# Side-chain substitutions in a minibinder against an SGNH hydrolase-type esterase

A helix-borne tyrosine, set beside a phenylalanine and near several β-strands, gave the target site its most distinctive feature. The site lay on an SGNH hydrolase-type esterase domain-containing protein from Domibacillus aminovorans, and the binder was an 80-residue helical minibinder. All structures and outcomes here were predicted by computer, and none was tested experimentally.

Target sequence: MYPLHYLALGDSLTVGVGVPTFDPGFVEHYVCLSKQTLKKCIQYKKYARSGATTGDVLNMLHSPIVTEYVKHADVITITAGGNDLLNAAKIFMQTGNEKIISNVLEQSQNNYSSIMKRIHHMDKQKDFII

Starting binder sequence: VPPAAALFLVVPYVKGSPSPAVRDFVREFRKRNSDLLDKFIDILRRIFAALEDYLRRAESSDAKPKAERLTEIRKEFFGD

Co-folded model of the target and the binder:
């Protein structure tokens, strides 16, 4: 019986720090409860950083260690985008240029597309279910 | 599903045809984290709300036009 490999990428939500009332440690809870319910061996890795943006997560996918995690993963989850918007909000407050908000929303969507494309490139058998 | 959902891509990325074990694990994720997307969307809405409120309370001559433009960006992004 082979273990299921789960890779969790992302920001503070994936780390589980700084969100005490909001499903803290959702990765660990999900794995623990899924082991009990499915009676299945699940091995997981977290590769996440508090404050990470979608661009930071895309950069994580250039790490050789993360590349190996992706190639072995059966399931990947990604949390990112809140820090992108928060960082853009600070710049908007300083400059008054509301286009910075529009740009970060578009750039975050483009970064997610690049993340998916890179994961697909690392393992040509990985595909998205519509 | 709001446009903001595209930013908050908690996507179970599966290899090829998912095995029954992988399908069961993804099903458990959706069951146990069904509101995770809603929670993330709420965080984004709260950031917009805080910015708009701050600008509407500010006394600078530039604050009202900035608040109006930010409101329009928010409405478009969330589909309001």
């Amino acid at each position: 019986m082979y273990p299921l490999h789960y890779l969790a990428l992302g920001d503070s939500l994936t780390v589980g720090v700084g969100v005490p009332t909001f499903d803290p440690g959702f990765v660990e809870h999900y794995v623990c409860l899924s082991k009990q319910t499915l009676k299945k061996c699940i091995q997981y890795k977290k590769y996440a950083r508090s404050g990470a943006t979608t661009g930071d997560v895309l950069n994580m996918l250039h790490s050789p260690i993360v590349t190996e995690y992706v190639k072995h993963a059966d399931v990947i989850t990604i949390t990112a985008g809140g820090n992108d918007l928060l960082n853009a909000a600070k710049i908007f407050m300083q400059t008054g240029n509301e286009k910075i908000i529009s740009n970060v929303l578009e750039q975050s969507q483009n970064n997610y597309s690049s993340i998916m494309k890179r994961i697909h490139h690392m393992d040509k058998q990985k595909d998205f279910i519509i | 599903v709001p446009p903001a959902a595209a930013l908050f891509l908690v996507v179970p990325y599966v290899k090829g045809s998912p095995s029954p074990a992988v399908r069961d694990f993804v099903r458990e994720f959706r069951k146990r984290n069904s509101d995770l997307l809603d929670k993330f969307i709420d965080i984004l809405r709260r950031i917009f709300a805080a910015l708009e409120d701050y600008l509407r309370r500010a006394e600078s001559s530039d604050a009202k036009p900035k608040a109006e433009r930010l409101t329009e960006i928010r409405k478009e992004f969330f589909g309001d």

The tyrosine was target Y30 and its neighbor was F26. Each round introduced substitutions into the parent sequence, meaning the best binder up to that point, and was judged against it.

## Round 1: F77E

Binder F77, in the third helix, lay against target L105. Replacing it with glutamate gave a predicted loss, and the variant could not be placed reliably on the target. A carboxylate was probably a poor partner for the nonpolar leucine.

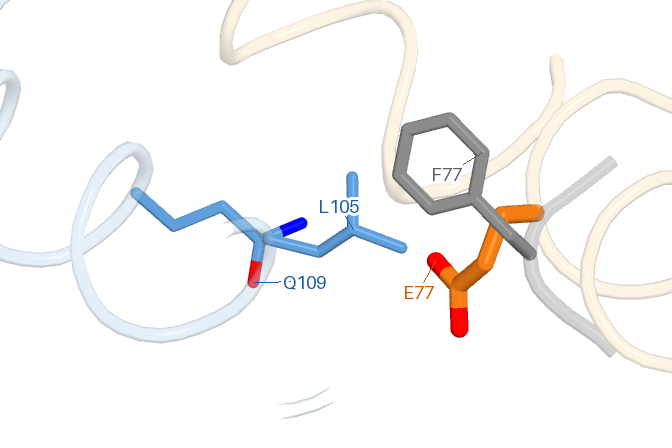
F77E is overlaid on the parent pose near target L105 and Q109, with the old side chain gray, the new one orange and target residues blue. Throughout, dashed lines are the polar contacts of just the one model drawn; the text counts only contacts that most of the models share.

## Round 2: V22D and R69Q

V22, in the binder's second helix, touched target D74, while R69, in the third, formed a salt bridge with target E98. Together, V22D and R69Q were predicted to destabilize the complex severely. No dependable binding mode emerged. Placing one acid beside another and removing a charge pair could each have contributed.

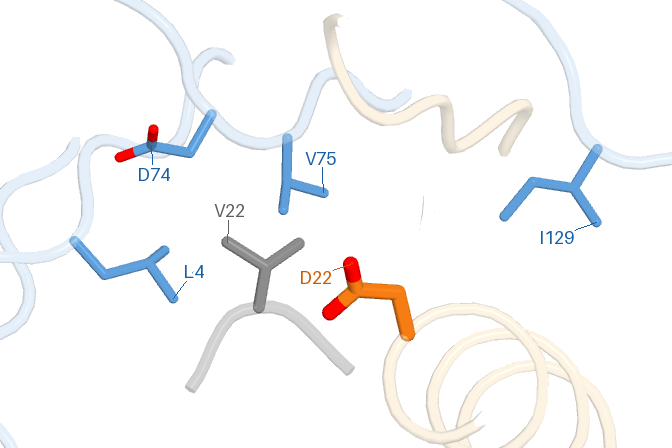
V22D is overlaid on the parent pose with target L4, D74, V75 and I129.

## Round 3: F25W and E28L

In the second helix, F25 nestled among target L4, Y6, Y30, S34, L38, I42 and V75, and E28 lay against target T37 and L38. With F25W and E28L, predicted stability was essentially unchanged, so the parent sequence was retained.

W25 kept the phenylalanine's partners, reached target H5 and added hydrogen bonds to target Y30 and S34. L28 met target L33, S34 and T37, but binder R32 lost its hydrogen bond to T37. The pocket apparently accommodated a larger ring, with no net benefit from the pair.

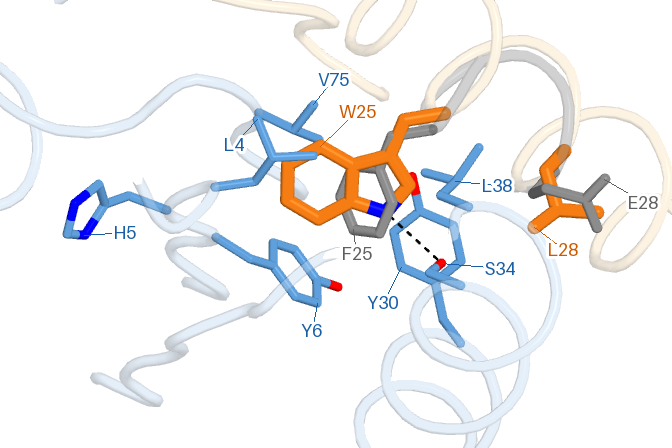
F25W and E28L are shown with target L4, H5, Y6, Y30, S34, L38 and V75.

## Round 4: E28S and F29L

E28 bordered target T37 and L38, and the adjacent F29 rested on target F26, Y30 and T77. Shrinking both through E28S and F29L produced a predicted loss. The binder's placement became uncertain. Leucine may have suited this aromatic patch less well than a flat ring, although E28S could also have been responsible.

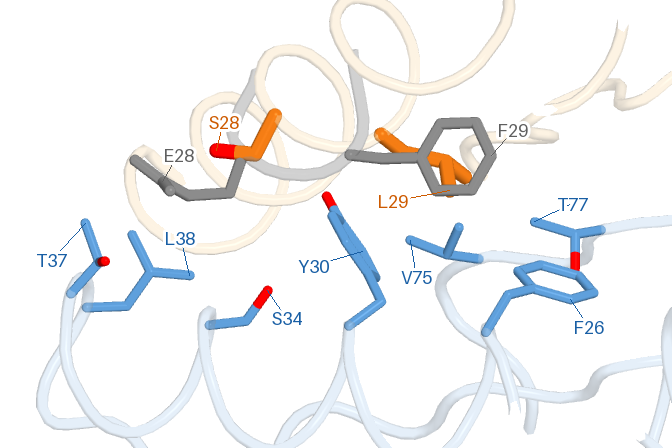
F29L and E28S are shown with target F26, Y30, S34, T37, L38, V75 and T77.

## Round 5: N33L

N33, in the second helix, only grazed target F26 and Y30. N33L made no appreciable difference to the prediction and was not kept. The leucine found no consistent partner on the target, suggesting that added hydrophobicity had little to work with here.

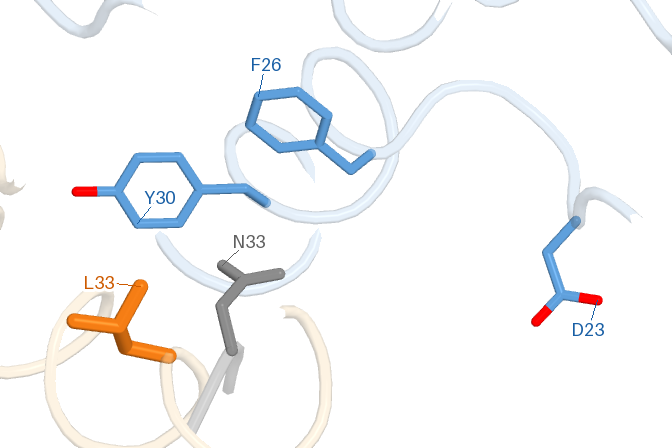
N33L is shown with target D23, F26 and Y30.

## Round 6: R32P and R69I

R32, in the second helix, touched target L33 and hydrogen-bonded to target T37, while R69 paired with target E98. A large predicted loss followed R32P and R69I, and no reliable pose was found. Proline lacks the backbone NH that a helix needs, and isoleucine cannot form a salt bridge, so either might have done the damage.

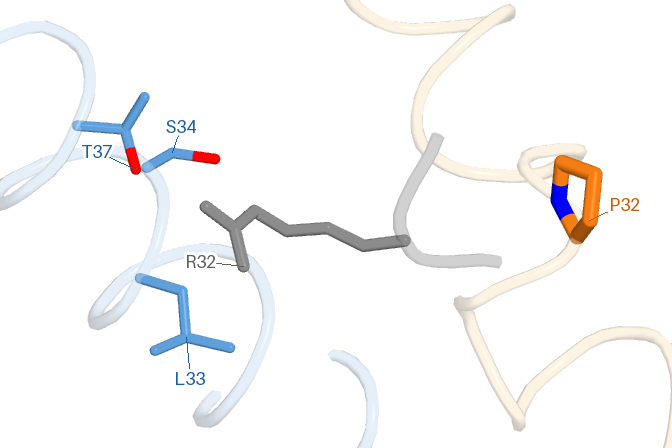
R32P is overlaid on the parent pose with target L33, S34 and T37.

## Round 7: F40R and F77L

F40, in the second helix, covered target L13, G81 and G82, and F77 contacted target L105. The combination of F40R and F77L was predicted to stabilize the complex and became the parent sequence.

R40 lay along target L13 and T79, while L77 touched target L85 as well as L105. Binder L7 also reached L85, and binder L44 and I47 met target L86. Leucine, nonpolar unlike the earlier glutamate, may have allowed favorable repacking, but its effect could not be separated from that of R40.

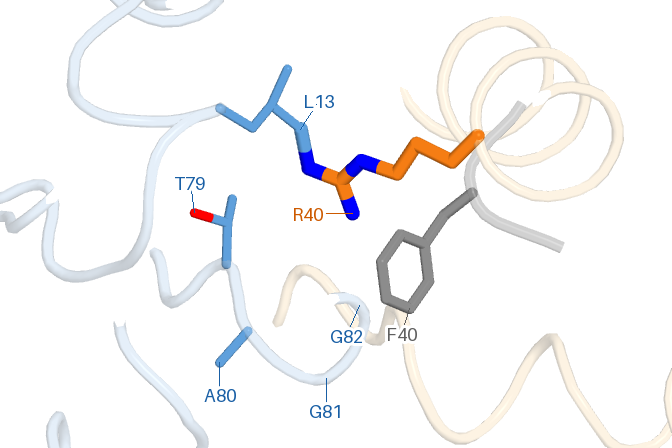
F40R is shown with target L13, T79, A80, G81 and G82.

## Round 8: F29H

Histidine was next placed at F29, which faced target F26, Y30 and T77. The prediction stayed about level, and the parent sequence stood. H29 gave up F26 but kept Y30 and T77, with a backbone-mediated hydrogen bond to Y30. A smaller, polar ring seemed an adequate replacement.

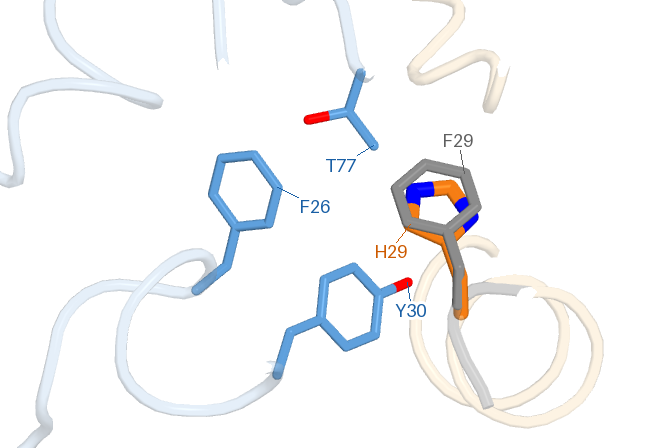
F29H is shown with target F26, Y30 and T77.

## Round 9: F29Y and L51M

F29 still sat on target F26, Y30 and T77, and L51, farther along the second helix, touched target M93. F29Y with L51M yielded a predicted gain, and both were carried forward.

Y29 preserved the ring's contacts and had a backbone-mediated hydrogen bond to target Y30, while M51 spanned target A89 and M93. Flexible methionine may have fitted that nonpolar surface better, though neither substitution was tested alone.

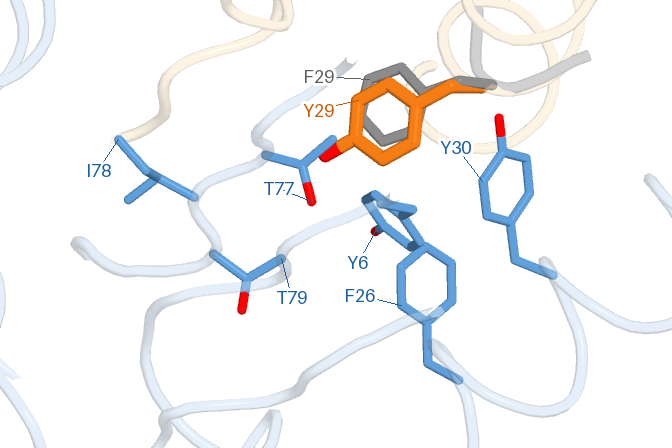
F29Y is shown with target Y6, F26, Y30, T77, I78 and T79.

## Round 10: Y54E

Y54, late in the second helix, leaned on target M93. Y54E was predicted to be roughly neutral and was not adopted. The glutamate scarcely reached M93, so the original contact was probably peripheral.

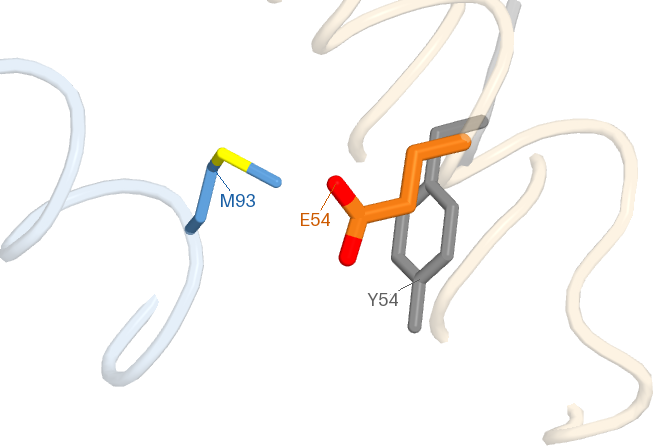
Y54E is shown with target M93.

## Round 11: Y13R and F25L

Y13, in the loop after the first helix, made a backbone-to-backbone hydrogen bond with target strand residue I76. It also lay against target I76, M116, I119, H120 and D123, hydrogen-bonding to H120. F25 occupied the pocket beside target Y30. Introducing Y13R and F25L caused a large predicted loss.

The binder shifted, leaving R13 only brushing target D74 and D123, and L25 touching just target L4, L38 and V75. Removing both well-embedded rings probably loosened the fit, but their shares were unresolved.

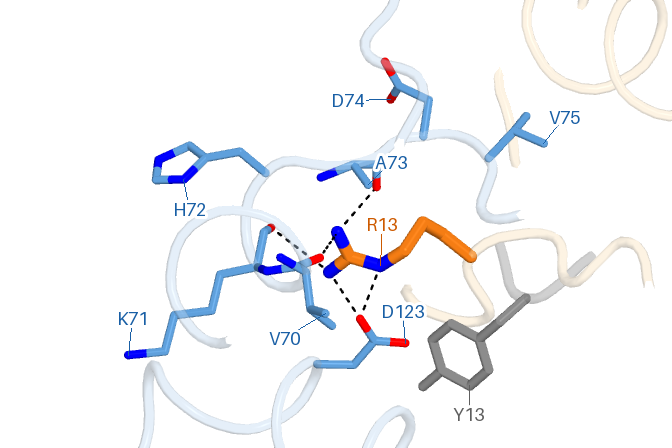
Y13R is shown with target V70, K71, H72, A73, D74, V75 and D123, with the parent binder overlaid on the new pose.

## Round 12: L77I

L77 bridged target L85 and L105. Its isomer, isoleucine, was predicted to destabilize the complex sharply. I77 kept L85 but lost L105, and binder L7 left target G81. Branching close to the backbone may have limited its reach and suited the helix less well, implying that shape mattered as well as hydrophobicity.

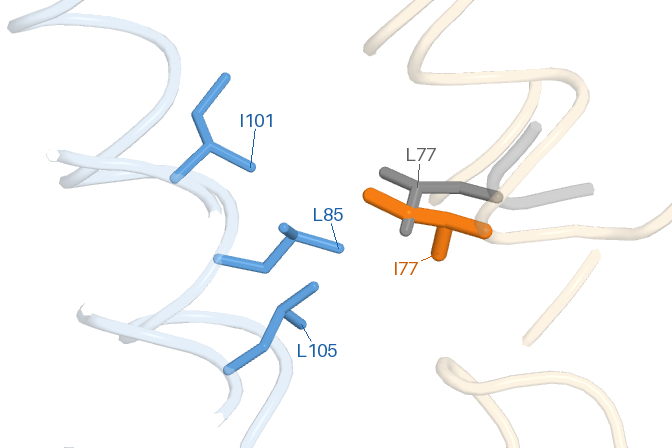
L77I is shown with target L85, I101 and L105.

## Round 13: A4Q and I73L

A4, in the first helix, lightly touched target L105, and I73, in the third, rested on target I101. The outcome of A4Q with I73L was a large predicted loss. Q4 had no lasting target contact, L73 still met I101, and binder P12 lost target T77. These modest changes did not explain the size of the effect.

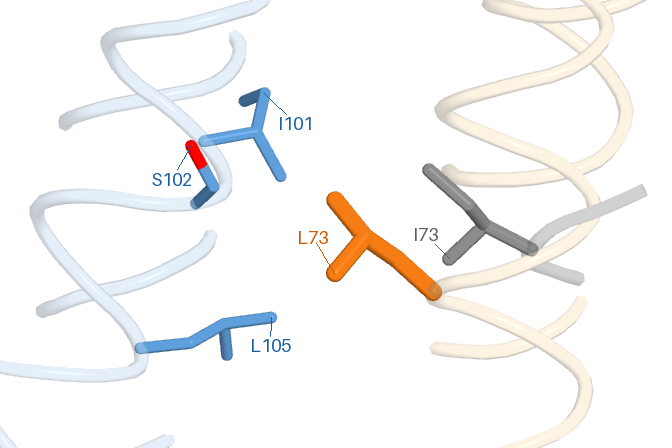
I73L is shown with target I101, S102 and L105, with the parent binder overlaid on the new pose.

## Round 14: L7S

L7, in the first helix, contacted target G81, L85 and L105 and had a backbone-mediated hydrogen bond to target Y112. L7S left predicted stability about where it was, and the parent sequence was kept.

The pose nevertheless moved. S7 made no persistent contact and binder Y13 left target I76 and M116, while binder F8, V10 and P12 met target Y112, M116 and F128, respectively. This alternative arrangement may have offset the lost contacts.

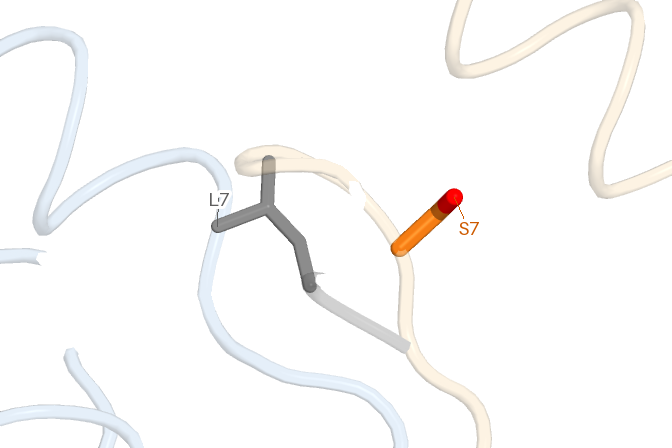
L7S is shown with the parent binder overlaid on the new pose and no target residue near enough to draw.

## Round 15: R30V

Binder R30, in the second helix, had no regular contact with the target. R30V was predicted to destabilize the complex strongly. V30 was equally uninvolved, and binder Y13 lost its packing against target H120. Contacts offered little explanation, although valine's low helix propensity might have played a part.

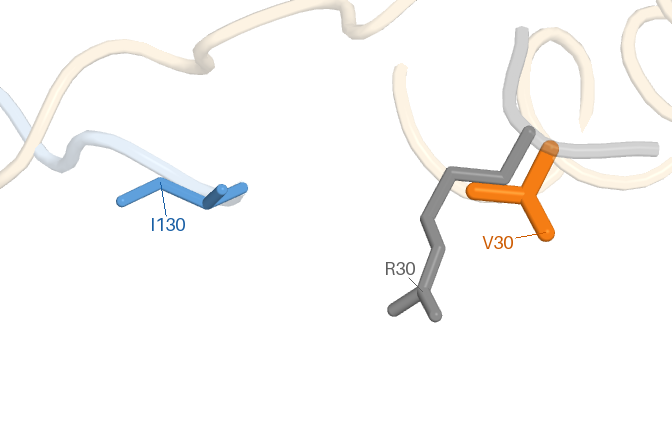
R30V is shown with target I130.

## Round 16: V11E

V11, in the loop after the first helix, likewise lacked a consistent target partner. V11E brought a predicted gain and entered the parent sequence. E11 only skimmed target M116, while the distant binder F48 gained target L86 and I101. The benefit was probably indirect, perhaps through loop conformation, since no new charge pair appeared.

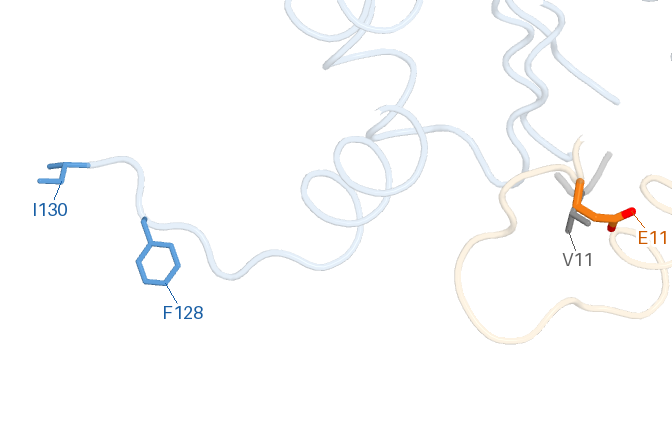
V11E is shown with target F128 and I130.

## Round 17: L7A and F25L

L7 now touched target G81, L85, L105, S108 and Y112, and F25 still filled the pocket by target Y30. L7A and F25L together led to a large predicted loss. A7 barely reached target Y112, and L25 retained only target S34 and L38. Both smaller side chains probably left nonpolar surface uncovered.

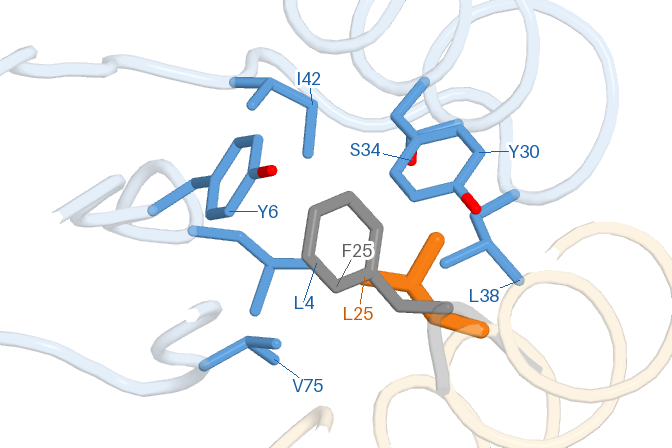
F25L is shown with target L4, Y6, Y30, S34, L38, I42 and V75.

## Round 18: L7A

L7A was then made alone, trimming the leucine that lay between target G81, L85, L105, S108 and Y112. It too was predicted to destabilize the complex greatly. A7 made only faint contacts, and binder F48 lost target L86 and I101.

L7A could therefore have accounted for the previous loss without F25L. Leucine appeared to be needed in this pose, whereas the serine variant, made in an earlier parent sequence, may have escaped the penalty by shifting.

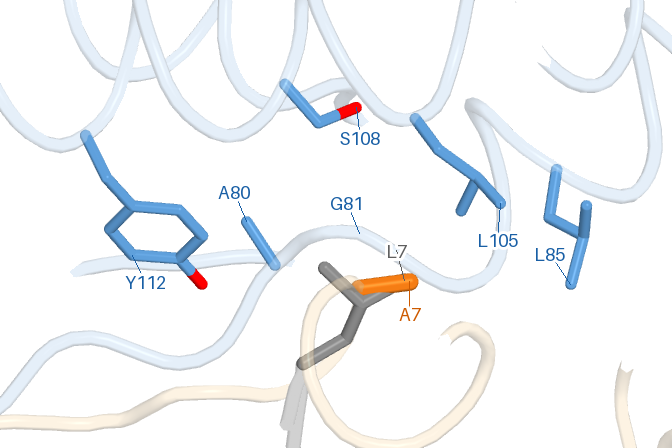
L7A is shown with target A80, G81, L85, L105, S108 and Y112.

## The resulting design and what the target favored

The best design came from round 16 and carried V11E, F29Y, F40R, L51M and F77L. It showed a large predicted gain over the starting binder, with a confidently modelled interface.

Final binder sequence: VPPAAALFLVEPYVKGSPSPAVRDFVREYRKRNSDLLDKRIDILRRIFAAMEDYLRRAESSDAKPKAERLTEIRKELFGD

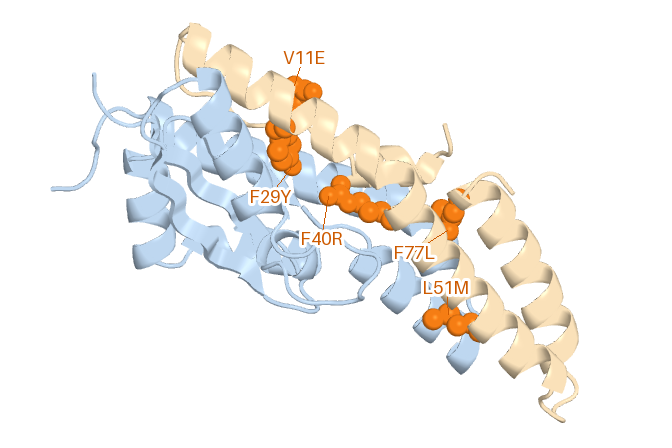
The final complex is shown with the target pale blue, the binder pale orange and side chains that differ from the start as orange spheres.

The predictions favored rings around target Y30: phenylalanine or tryptophan at binder position 25, and tyrosine at 29, where phenylalanine and histidine also served. They favored leucine at binder positions 7 and 77, against target L85 and L105. Binder Y13 held the target's I76 strand and H120, F48 and M51 covered the nonpolar stretch from target L85 to M93, and R69 paired with target E98, although none of these was varied alone. Glutamate was preferred over valine at binder position 11, arginine was accommodated at 40, and positions 33 and 54 tolerated the changes tried.

The predictions argued against alanine at binder position 7, glutamate or isoleucine at 77, and valine at 30. With less certainty, because the substitutions came in pairs, they also discouraged replacing the rings at 13, 25 or 29 with non-aromatic side chains, removing R69, placing an acid beside target D74, putting proline in the second helix, and combining A4Q with I73L.